The target here is a holo-[acyl-carrier-protein] synthase from Spirochaetota, possibly a single domain of it; enzymes of this family attach the phosphopantetheine arm to acyl carrier protein. The binder is a nanobody, numbered sequentially along the chain shown rather than by an antibody scheme.

Target sequence: MIFGIGTDIAEVCRFEKWVKNPDMFMRFFNSAEIMEGGNISARCQHYAVRFAAKEAFSKALGTGIAFDLKDVFITNEPGGKPVLNVQGTAKKLLEEKAGLGYNIHVSLSHEKEYALAFVIIETDIKTDAEENEGIWL

Starting nanobody: QVQLVESGGGLVQAGGSLRLSCAASRSIDDFLLMGWYRQAPGKQRELVADIMRNGNTNYADSVKGRFTIARDNAKNTAYLQMNSLKPEDTAVYYCNADPLYSSGPELWGQGTQVTVSS

The two are predicted to dock like this:
Amino acid sequence: MIFGIGTDIAEVCRFEKWVKNPDMFMRFFNSAEIMEGGNISARCQHYAVRFAAKEAFSKALGTGIAFDLKDVFITNEPGGKPVLNVQGTAKKLLEEKAGLGYNIHVSLSHEKEYALAFVIIETDIKTDAEENEGIWL
Amino acid sequence: QVQLVESGGGLVQAGGSLRLSCAASRSIDDFLLMGWYRQAPGKQRELVADIMRNGNTNYADSVKGRFTIARDNAKNTAYLQMNSLKPEDTAVYYCNADPLYSSGPELWGQGTQVTVSS
């Protein structure tokens, strides 16, 4: 079942000052999210959409940013599909709120001016109910 | 609407000190970053110092060891202590805040003049 849904829109140009100062990325982004090349515009879009994903996750979880931002990060499957990963403080909080049987879905989109992230957290509540009744959702 | 109000600027002799304050009209716990930028005549606006919600600080190389940024969540205020001031520190200083959520652009104060005479 759906535990929570979150969306966030970030303005791409907000990230120009971050792109010009590499130490800013290490403050907010997992090392797996660092883009090593590309022009200013591409790098701004890259970080804007990943920052939006972290904020969308915080809304889907219902806590706001109550975790280290580097603990929520995007990687890509072969072929480019984004995957939202959770570790450390964010994972602990997610397990407290949604249990251990969670699944996270993310969709990312951007244009020249804006980046959007959409996050769904699913939970598998059937684990405990399955033991008692054999009813499935 | 959110406002940032700077105070504490003025004229000071080289080697002197000033303390800038930036009071926010809402909880500063809602900001990812707060800090100061400065702009001298004919120059581009540059970062001076900032402080993250978690207390992590960052300083421009030109001010390290002389300036200290701090925040007081109870007063919704950020402070910039400026020691050992130099004529090169003469500029308009702007308070800046980056909101946590995508609620719009970063926020700027009106600016306060700092003038360091030799």
């Amino acid at each position: 079942m759906i535990f929570g849904i979150g969306t966030d829109i970030a303005e791409v140009c907000r990230f120009e000052k971050w792109v010009k100062n590499p130490d800013m990325f290490m403050r907010f982004f997992n090392s797996a999210e660092i883009m090593e090349g590309g022009n200013i515009s591409a790098r701004c879009q890259h970080y804007a959409v990943r920052f939006a994903a972290k904020e969308a996750f915080s809304k889907a979880l219902g806590t706001g940013i109550a975790f280290d931002l580097k603990d929520v990060f995007i990687t890509n499957e072969p072929g480019g599909k984004p995957v939202l990963n959770v570790q450390g403080t964010a994972k602990k909080l997610l397990e407290e709120k949604a249990g251990l049987g969670y699944n996270i879905h993310v969709s990312l989109s951007h244009e020249k001016e804006y980046a959007l992230a959409f996050v769904i957290i699913e939970t598998d509540i059937k684990t405990d109910a399955e033991e008692n009744e054999g009813i499935w959702l | 609407q959110v406002q940032l109000v700077e105070s504490g600027g003025g004229l000071v002799q080289a080697g002197g000190s000033l303390r800038l304050s930036c009071a926010a009209s809402r909880s500063i716990d809602d900001f990812l970053l707060m800090g100061w930028y400065r702009q001298a005549p004919g120059k581009q606006r540059e970062l001076v110092a900032d402080i993250m919600r978690n207390g992590n600080t960052n300083y421009a190389d030109s001010v390290k060891g002389r300036f200290t940024i701090a925040r007081d969540n109870a007063k919704n205020t950020a402070y910039l202590q400026m020691n050992s001031l130099k004529p090169e520190d003469t500029a308009v200083y702007y308070c800046n805040a980056d909101p946590l959520y995508s609620s719009g652009p970063e926020l700027w104060g009106q600016g306060t003049q700092v003038t360091v005479s030799s």

The site poses a mixed chemical problem. Target residues Arg14, Lys17 and Arg27 offer positive charge, while Trp18, Phe25, Phe28, Phe51, Ile65 and Leu69 offer greasy surface. Acidic residues, among them Asp8, Glu11, Asp23 and Glu55, sit close by. A binder has to bury the greasy patches without leaving charges unpaired or setting like against like.

The starting nanobody answers with Leu32 and Leu33 (CDR1) on Phe28, Asp50 and Met52 (CDR2) around Arg27, and a CDR3 whose Asp98 and Glu106 pair with the basic residues. Structures and outcomes alike are computed: a structure prediction model's own assessment of the interface, not a laboratory measurement, decides how each variant fares. Each step is compared with the best design so far, the baseline.

The first step combines D50S/Y101G. In the baseline, Asp50 forms a salt bridge with target Arg27, and the Tyr101 side chain hydrogen-bonds to the backbone of Ile65. Once both mutations are in, binding to the target is expected to decrease relative to the baseline, which stays as it is. The model finds no reliable placement for the variant, so there are no new contacts to read; the loss of a charge partner and a large polar aromatic together may be the cause.

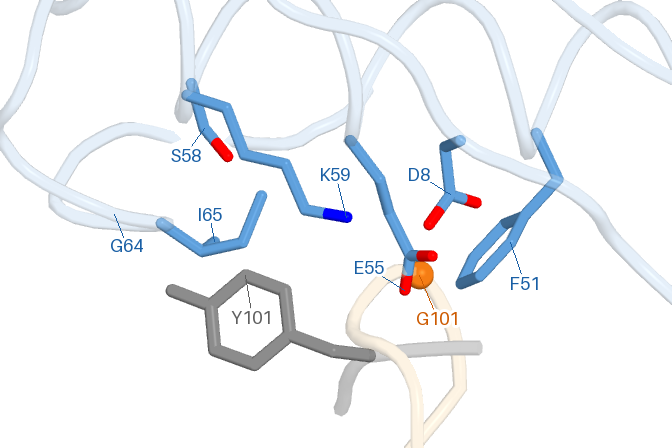
Close-up of Y101G laid onto the earlier design's pose, with the old side chain in gray, the new one in orange and target residues in blue, including Glu55, Ser58, Lys59 and Ile65. In every panel, a dashed line is a polar contact in that particular model; only those that persist from model to model count as bonds in the text.

The next step, D50E/S102F, keeps the acid at 50 but lengthens it, and puts an aromatic ring at 102, where the serine makes only marginal contact with target Glu55. The predicted outcome is a loss of binding, and the baseline is kept. Again the modelled pose is too uncertain to interpret, and the contacts cannot say which mutation is responsible.

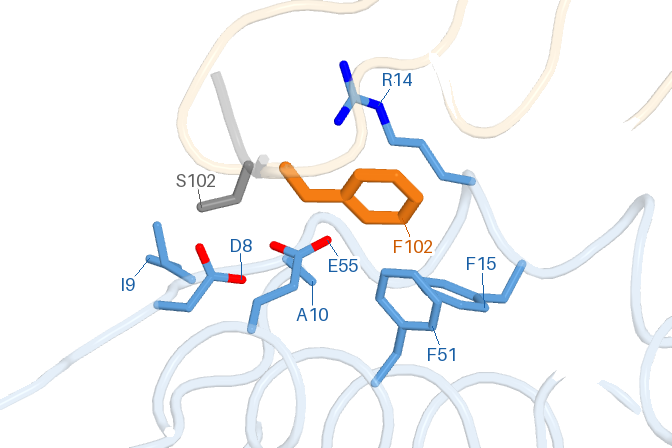
Close-up of S102F near target residues Asp8, Ala10, Arg14, Phe15, Phe51 and Glu55.

L33M follows, at a CDR1 position where the leucine rests against target Phe28. Picture the target bound by this variant: it is predicted to associate about as readily as the baseline, so the mutation is not carried forward. Met33 still covers Phe28. Tyr101 gains packing on Lys59, while Asn56 loses its side-chain hydrogen bond to Arg27. One flexible greasy side chain probably stands in for another.

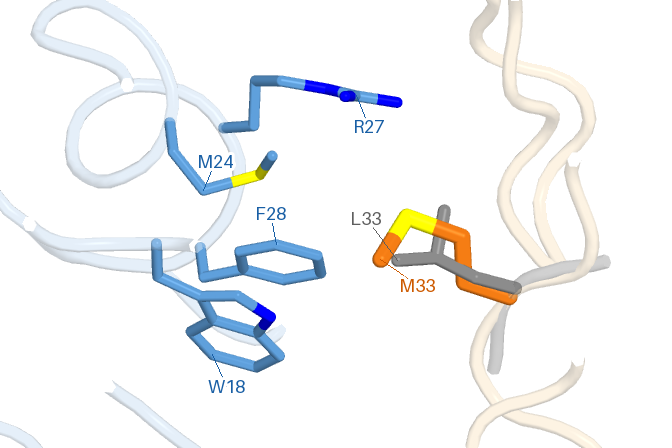
Close-up of L33M beside target residues Trp18, Met24, Arg27 and Phe28.

D98Y/L100N changes two CDR3 residues. Asp98 forms salt bridges with target Arg14 and Lys17, and Leu100 packs on Ile65. Our model estimates that the pair diminishes binding, and the baseline stands. No trustworthy pose emerges, but the chemistry suggests a reason: the first mutation removes a negative charge facing two positive ones, and the second puts a polar group against a greasy residue.

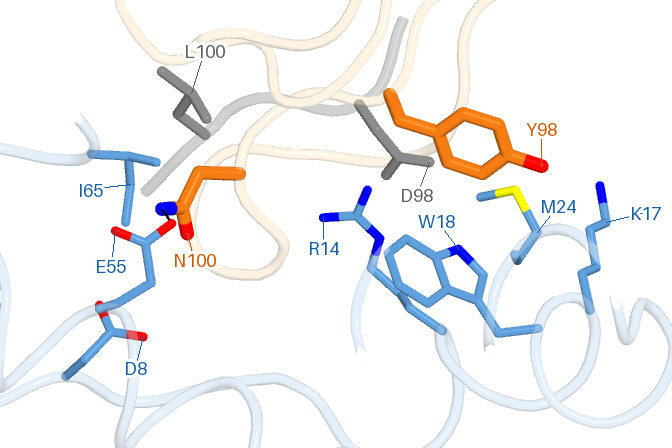
Close-up of D98Y/L100N among target residues including Arg14, Lys17, Glu55 and Ile65.

M52F tests CDR2 alone. Met52 lies against target Arg27 and Phe28. Set against the baseline for predicted binding, the advantage goes to the baseline, which is retained. The variant's pose is unreliable, so the contacts offer no explanation; a stiff ring may simply fit less well than a flexible methionine.

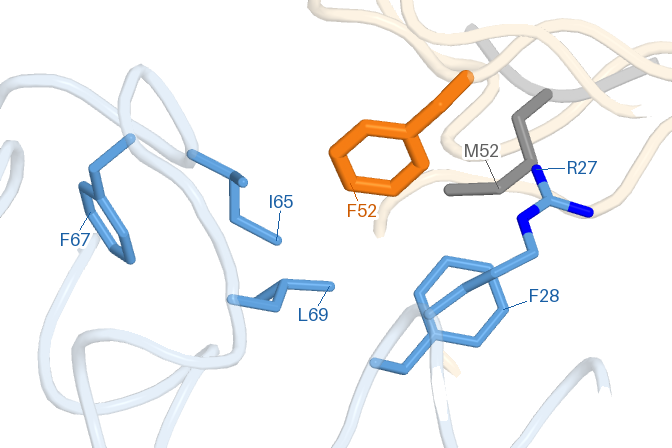
Close-up of M52F with target residues Arg27, Phe28, Ile65, Phe67 and Leu69.

M52W places a still larger aromatic at the same spot, over the same Arg27 and Phe28. When it is introduced into the baseline, predicted binding to the target declines, and the methionine stays. The pose is once more too uncertain to read, though the result is consistent with a poor fit for bulky rings here.

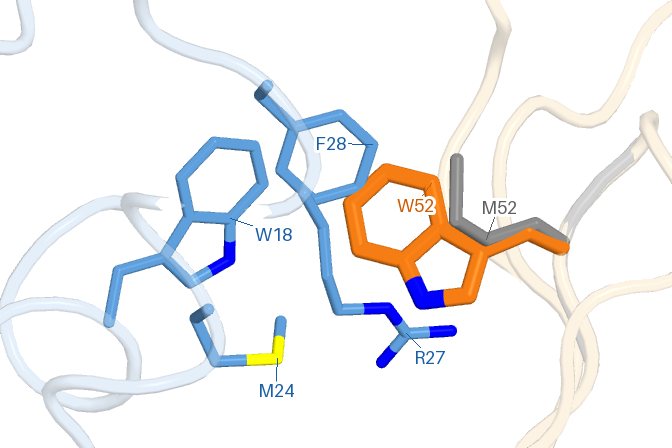
Close-up of M52W laid onto the earlier design's pose, with target residues Trp18, Met24, Arg27 and Phe28.

The next step joins L33W/N96W/Y101H. Leu33 packs on target Phe28, Asn96 hydrogen-bonds to Lys17, and Tyr101 hydrogen-bonds through its side chain to the Ile65 backbone. With all three mutations, binding is expected to decrease relative to the baseline, which is unchanged. There is no dependable pose and no way to apportion blame, though tryptophan at 96 does give up a polar partner for Lys17.

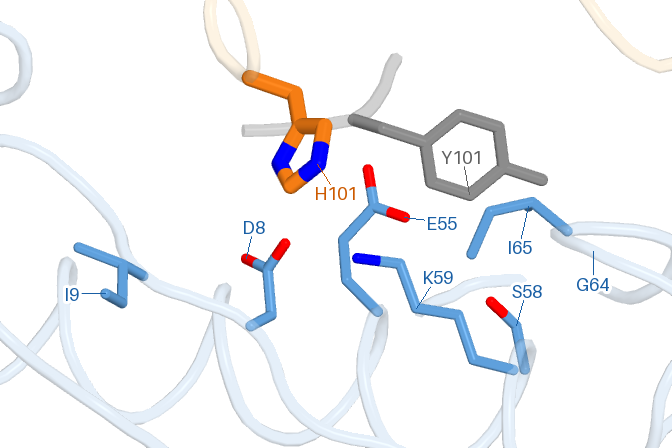
Close-up of Y101H near target residues including Asp8, Glu55, Ser58, Lys59 and Ile65.

M52D/N56D brings two acids into CDR2. Met52 packs on target Arg27 and Phe28; Asn56 hydrogen-bonds to Arg27 through both backbone and side chain. The predicted outcome is a large gain in binding, and both mutations enter the new baseline. Asp52 now forms a salt bridge with Arg27 while still touching Phe28, and Asp56 keeps its backbone hydrogen bond. Ser102 also gains packing on Ala10 and a hydrogen bond to Glu55. Added negative charge beside an arginine is the likely reason, though the two mutations are not separated.

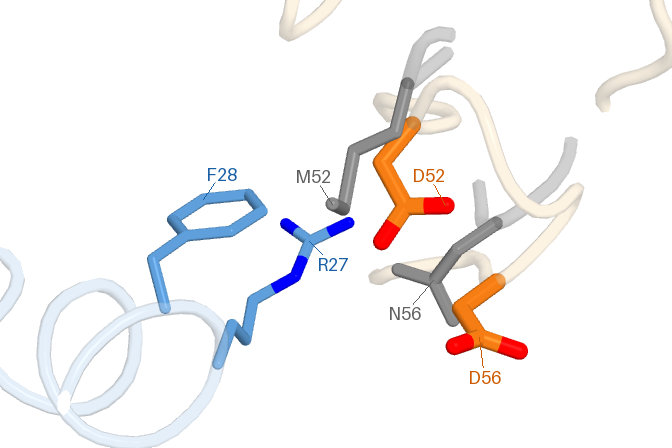
Close-up of M52D/N56D around target residues Arg27 and Phe28.

S102L now acts on that more engaged serine, whose side chain hydrogen-bonds to target Asp8 and Glu55 and packs on Ala10, and whose backbone also bonds to Glu55. The target with this variant bound is predicted to associate less readily than with the baseline, so Ser102 stays. Leu102 packs on Phe15, Trp18 and Phe51 instead, and its backbone reaches Arg14 as well as Glu55. The new greasy contacts apparently do not repay the lost side-chain hydrogen bonds.

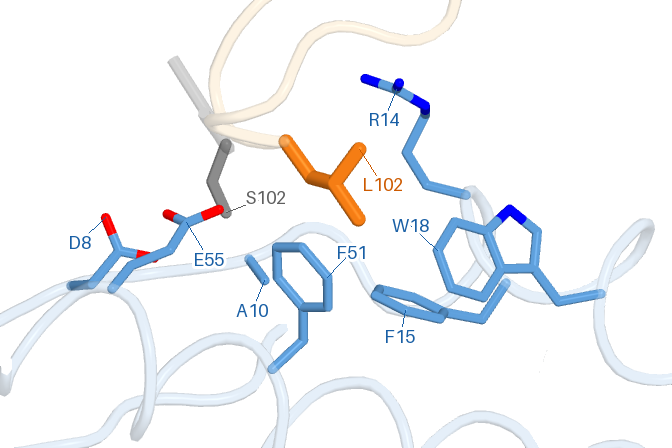
Close-up of S102L with target residues Asp8, Ala10, Arg14, Phe15, Trp18, Phe51 and Glu55.

D50G removes the other acid that pairs with target Arg27. Our model estimates that the mutation boosts binding, and Gly50 joins the baseline. The glycine itself only grazes Met24, but Leu33 gains packing on Phe25, Tyr37 on Lys17 and Leu47 on Asn21. With Asp52 already serving Arg27, Asp50 is probably redundant, and its removal may let neighbors settle closer.

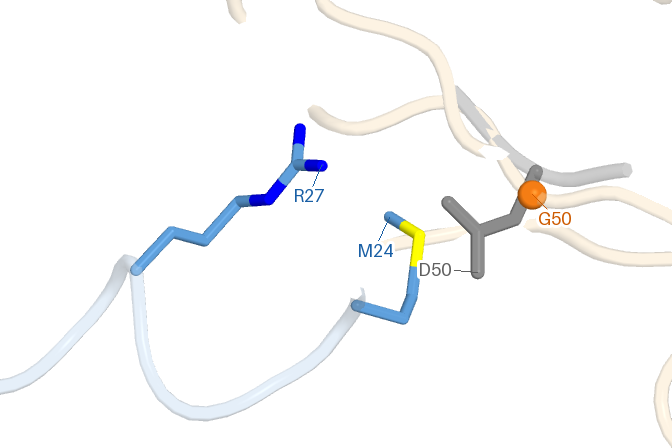
Close-up of D50G with target residues Met24 and Arg27.

N58Y/S102L/E106D comes next. Asn58 packs on target Asp23 and Met24, Ser102 has the hydrogen bonds and packing just described, and Glu106 forms a salt bridge with Lys17. Against the baseline, the predicted advantage goes to the variant, and all three mutations are adopted. Tyr58 keeps the same neighbors, Leu102 packs on Arg14 and bonds to it through its backbone, and Asp106 holds the salt bridge while also packing on Lys17. Leu32 gains contact with Leu69. S102L was unfavorable alone in an earlier background, so its partners may compensate, but no variant isolates their shares.

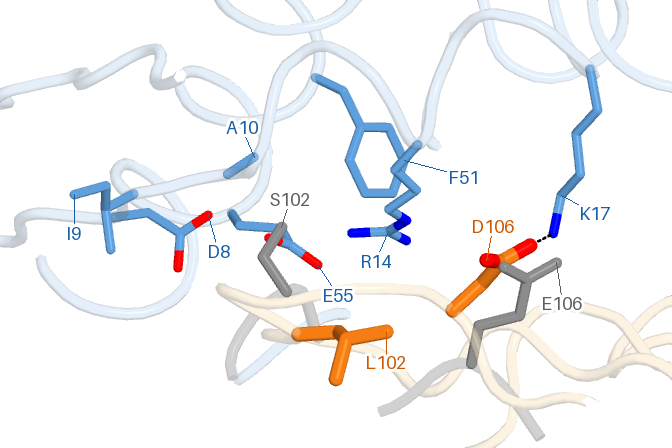
Close-up of S102L/E106D near target residues including Asp8, Arg14, Lys17, Phe51 and Glu55.

G104S adds a small side chain to CDR3, where the glycine only brushes target Glu11 and Arg14. When it is introduced into the baseline, predicted binding declines, and Gly104 remains. Ser104 gains a backbone hydrogen bond to Arg14, yet Tyr101 loses its hydrogen bonds to Glu55 and Ser58, and Leu32 its packing on Leu69. Even a small side chain may disturb the loop here.

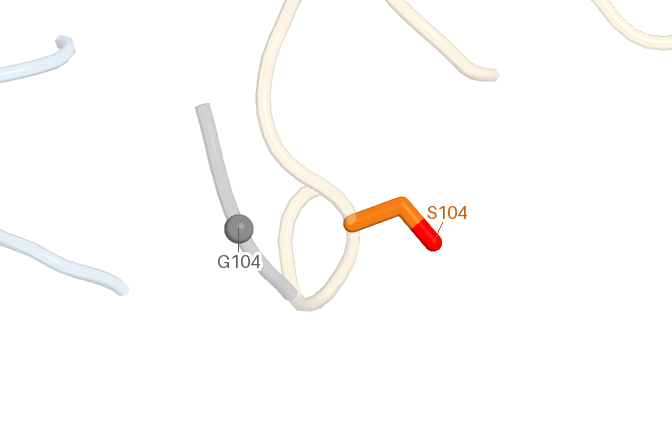
Close-up of G104S with the old binder laid onto the new pose; no target residue lies close enough to be drawn.

G50D/D52L moves the acid from 52 back to 50. Gly50 makes only slight contact with target Met24, while Asp52 pairs with Arg27 and packs on Phe28. Binding is expected to decrease relative to the baseline, which is kept. Asp50 does recover a salt bridge with Arg27, and Leu52 packs on Arg27 and Phe28, but Leu33 loses Met24 and Phe25. Having an acid near Arg27 is evidently not enough; its position seems to matter.

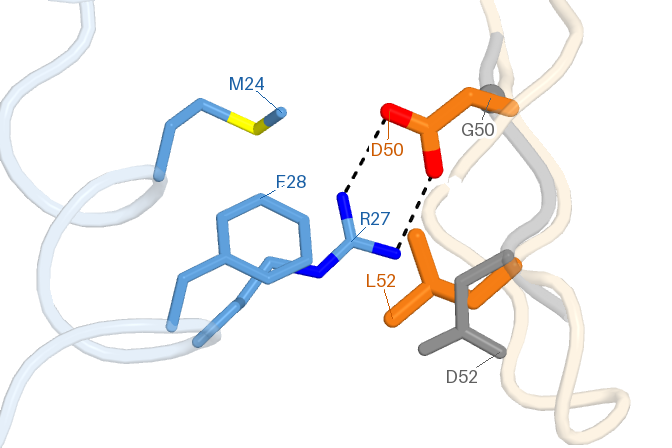
Close-up of G50D/D52L with target residues Met24, Arg27 and Phe28.

G50R/Y58E alters the same edge of CDR2, where Gly50 hardly contributes and Tyr58 covers target Asp23 and Met24. The predicted outcome is a loss of binding, leaving the baseline in place. The Arg50 side chain hydrogen-bonds to the Asn21 backbone, and Asp56 gains a salt bridge with Arg27. Glu58, however, sits near Asp23, and this repulsion between like charges is a plausible cost.

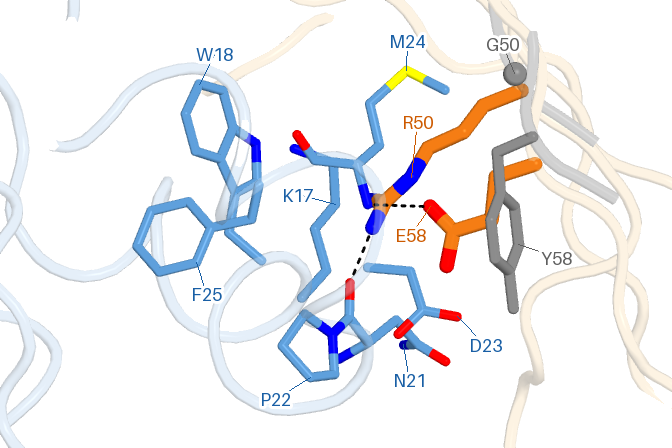
Close-up of G50R/Y58E near target residues including Lys17, Asn21, Asp23, Met24 and Phe25.

L32W/L100V/G104K spans two loops. Leu32 packs on target Trp18, Phe28, Phe51 and Leu69, Leu100 on Ile65, and Gly104 touches little. This variant is predicted to associate far less readily with the target than the baseline does, and none of it is kept. Trp32 loses Trp18 and Phe51, Val100 makes only weak contacts, and Tyr101 loses its hydrogen bonds to Glu55 and Ile65. Changed side-chain size at several packed positions is a likely cause, but the mutations cannot be separated.

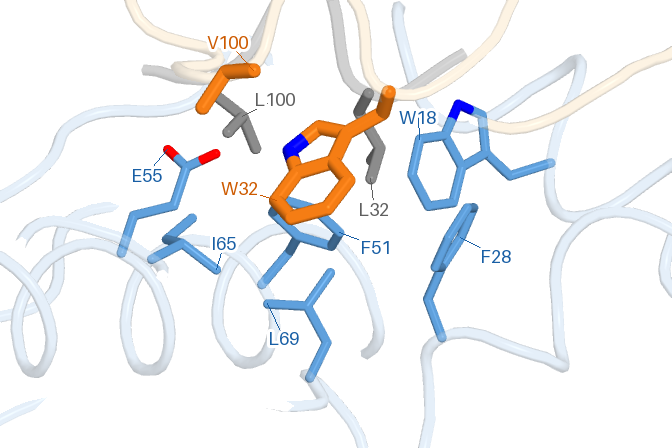
Close-up of L32W/L100V with target residues Trp18, Phe28, Phe51, Glu55, Ile65 and Leu69.

L32I/L102Q/G104S again touches Leu32, with its broad greasy contacts, along with Leu102, which packs on target Arg14 and bonds to it through its backbone, and the lightly engaged Gly104. Our model estimates that the trio strongly diminishes binding, so the baseline survives. Ile32 loses Trp18, and Gln102 keeps only the backbone hydrogen bond. G104S is already unfavorable alone, which may account for part of the drop.

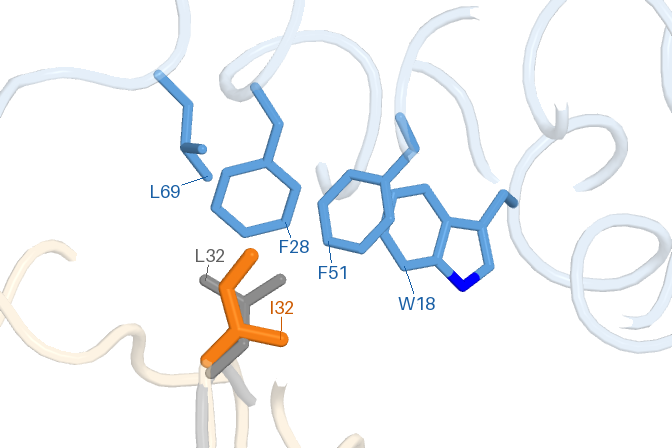
Close-up of L32I with target residues Trp18, Phe28, Phe51 and Leu69.

The best design overall is therefore the one carrying D50G, M52D, N56D, N58Y, S102L and E106D, predicted to bind far better than the starting nanobody.

Final nanobody: QVQLVESGGGLVQAGGSLRLSCAASRSIDDFLLMGWYRQAPGKQRELVAGIDRNGDTYYADSVKGRFTIARDNAKNTAYLQMNSLKPEDTAVYYCNADPLYLSGPDLWGQGTQVTVSS

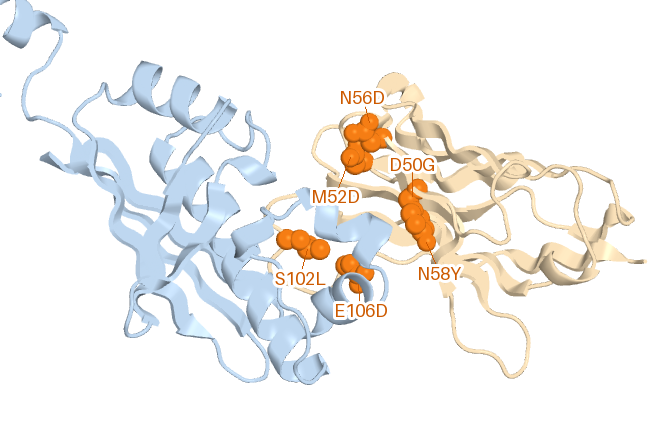
The whole final complex, with the target in pale blue, the binder in pale orange and the side chains that differ from the start as orange spheres.

What the predictions favor at this target is a greasy core ringed by well-placed acids. In CDR1, Leu32 and Leu33 cover the patch of Trp18, Met24, Phe25, Phe28, Phe51 and Leu69. Methionine is tolerated at 33, while tryptophan or isoleucine at 32 appears only in losing combinations.

In CDR2, an aspartate at 52 suits Arg27, whereas phenylalanine and tryptophan do not suit that position. Position 50 is best left small once Asp52 is present, and a tyrosine at 58 covers Asp23 and Met24 without bringing a negative charge to Asp23.

In CDR3, Asp98 and an acid at 106 answer Arg14 and Lys17, Asn96 adds a hydrogen bond to Lys17, Leu100 covers Ile65, and Tyr101 combines packing with hydrogen bonds. Replacements at 96, 98, 100 and 101 were tried only alongside other mutations, so the case for each residue rests partly on its contacts. Leucine at 102 depends on context, and glycine at 104 looks worth keeping. The things to avoid are bulky rings at 52, side chains at 104, and acids facing the target's own acids.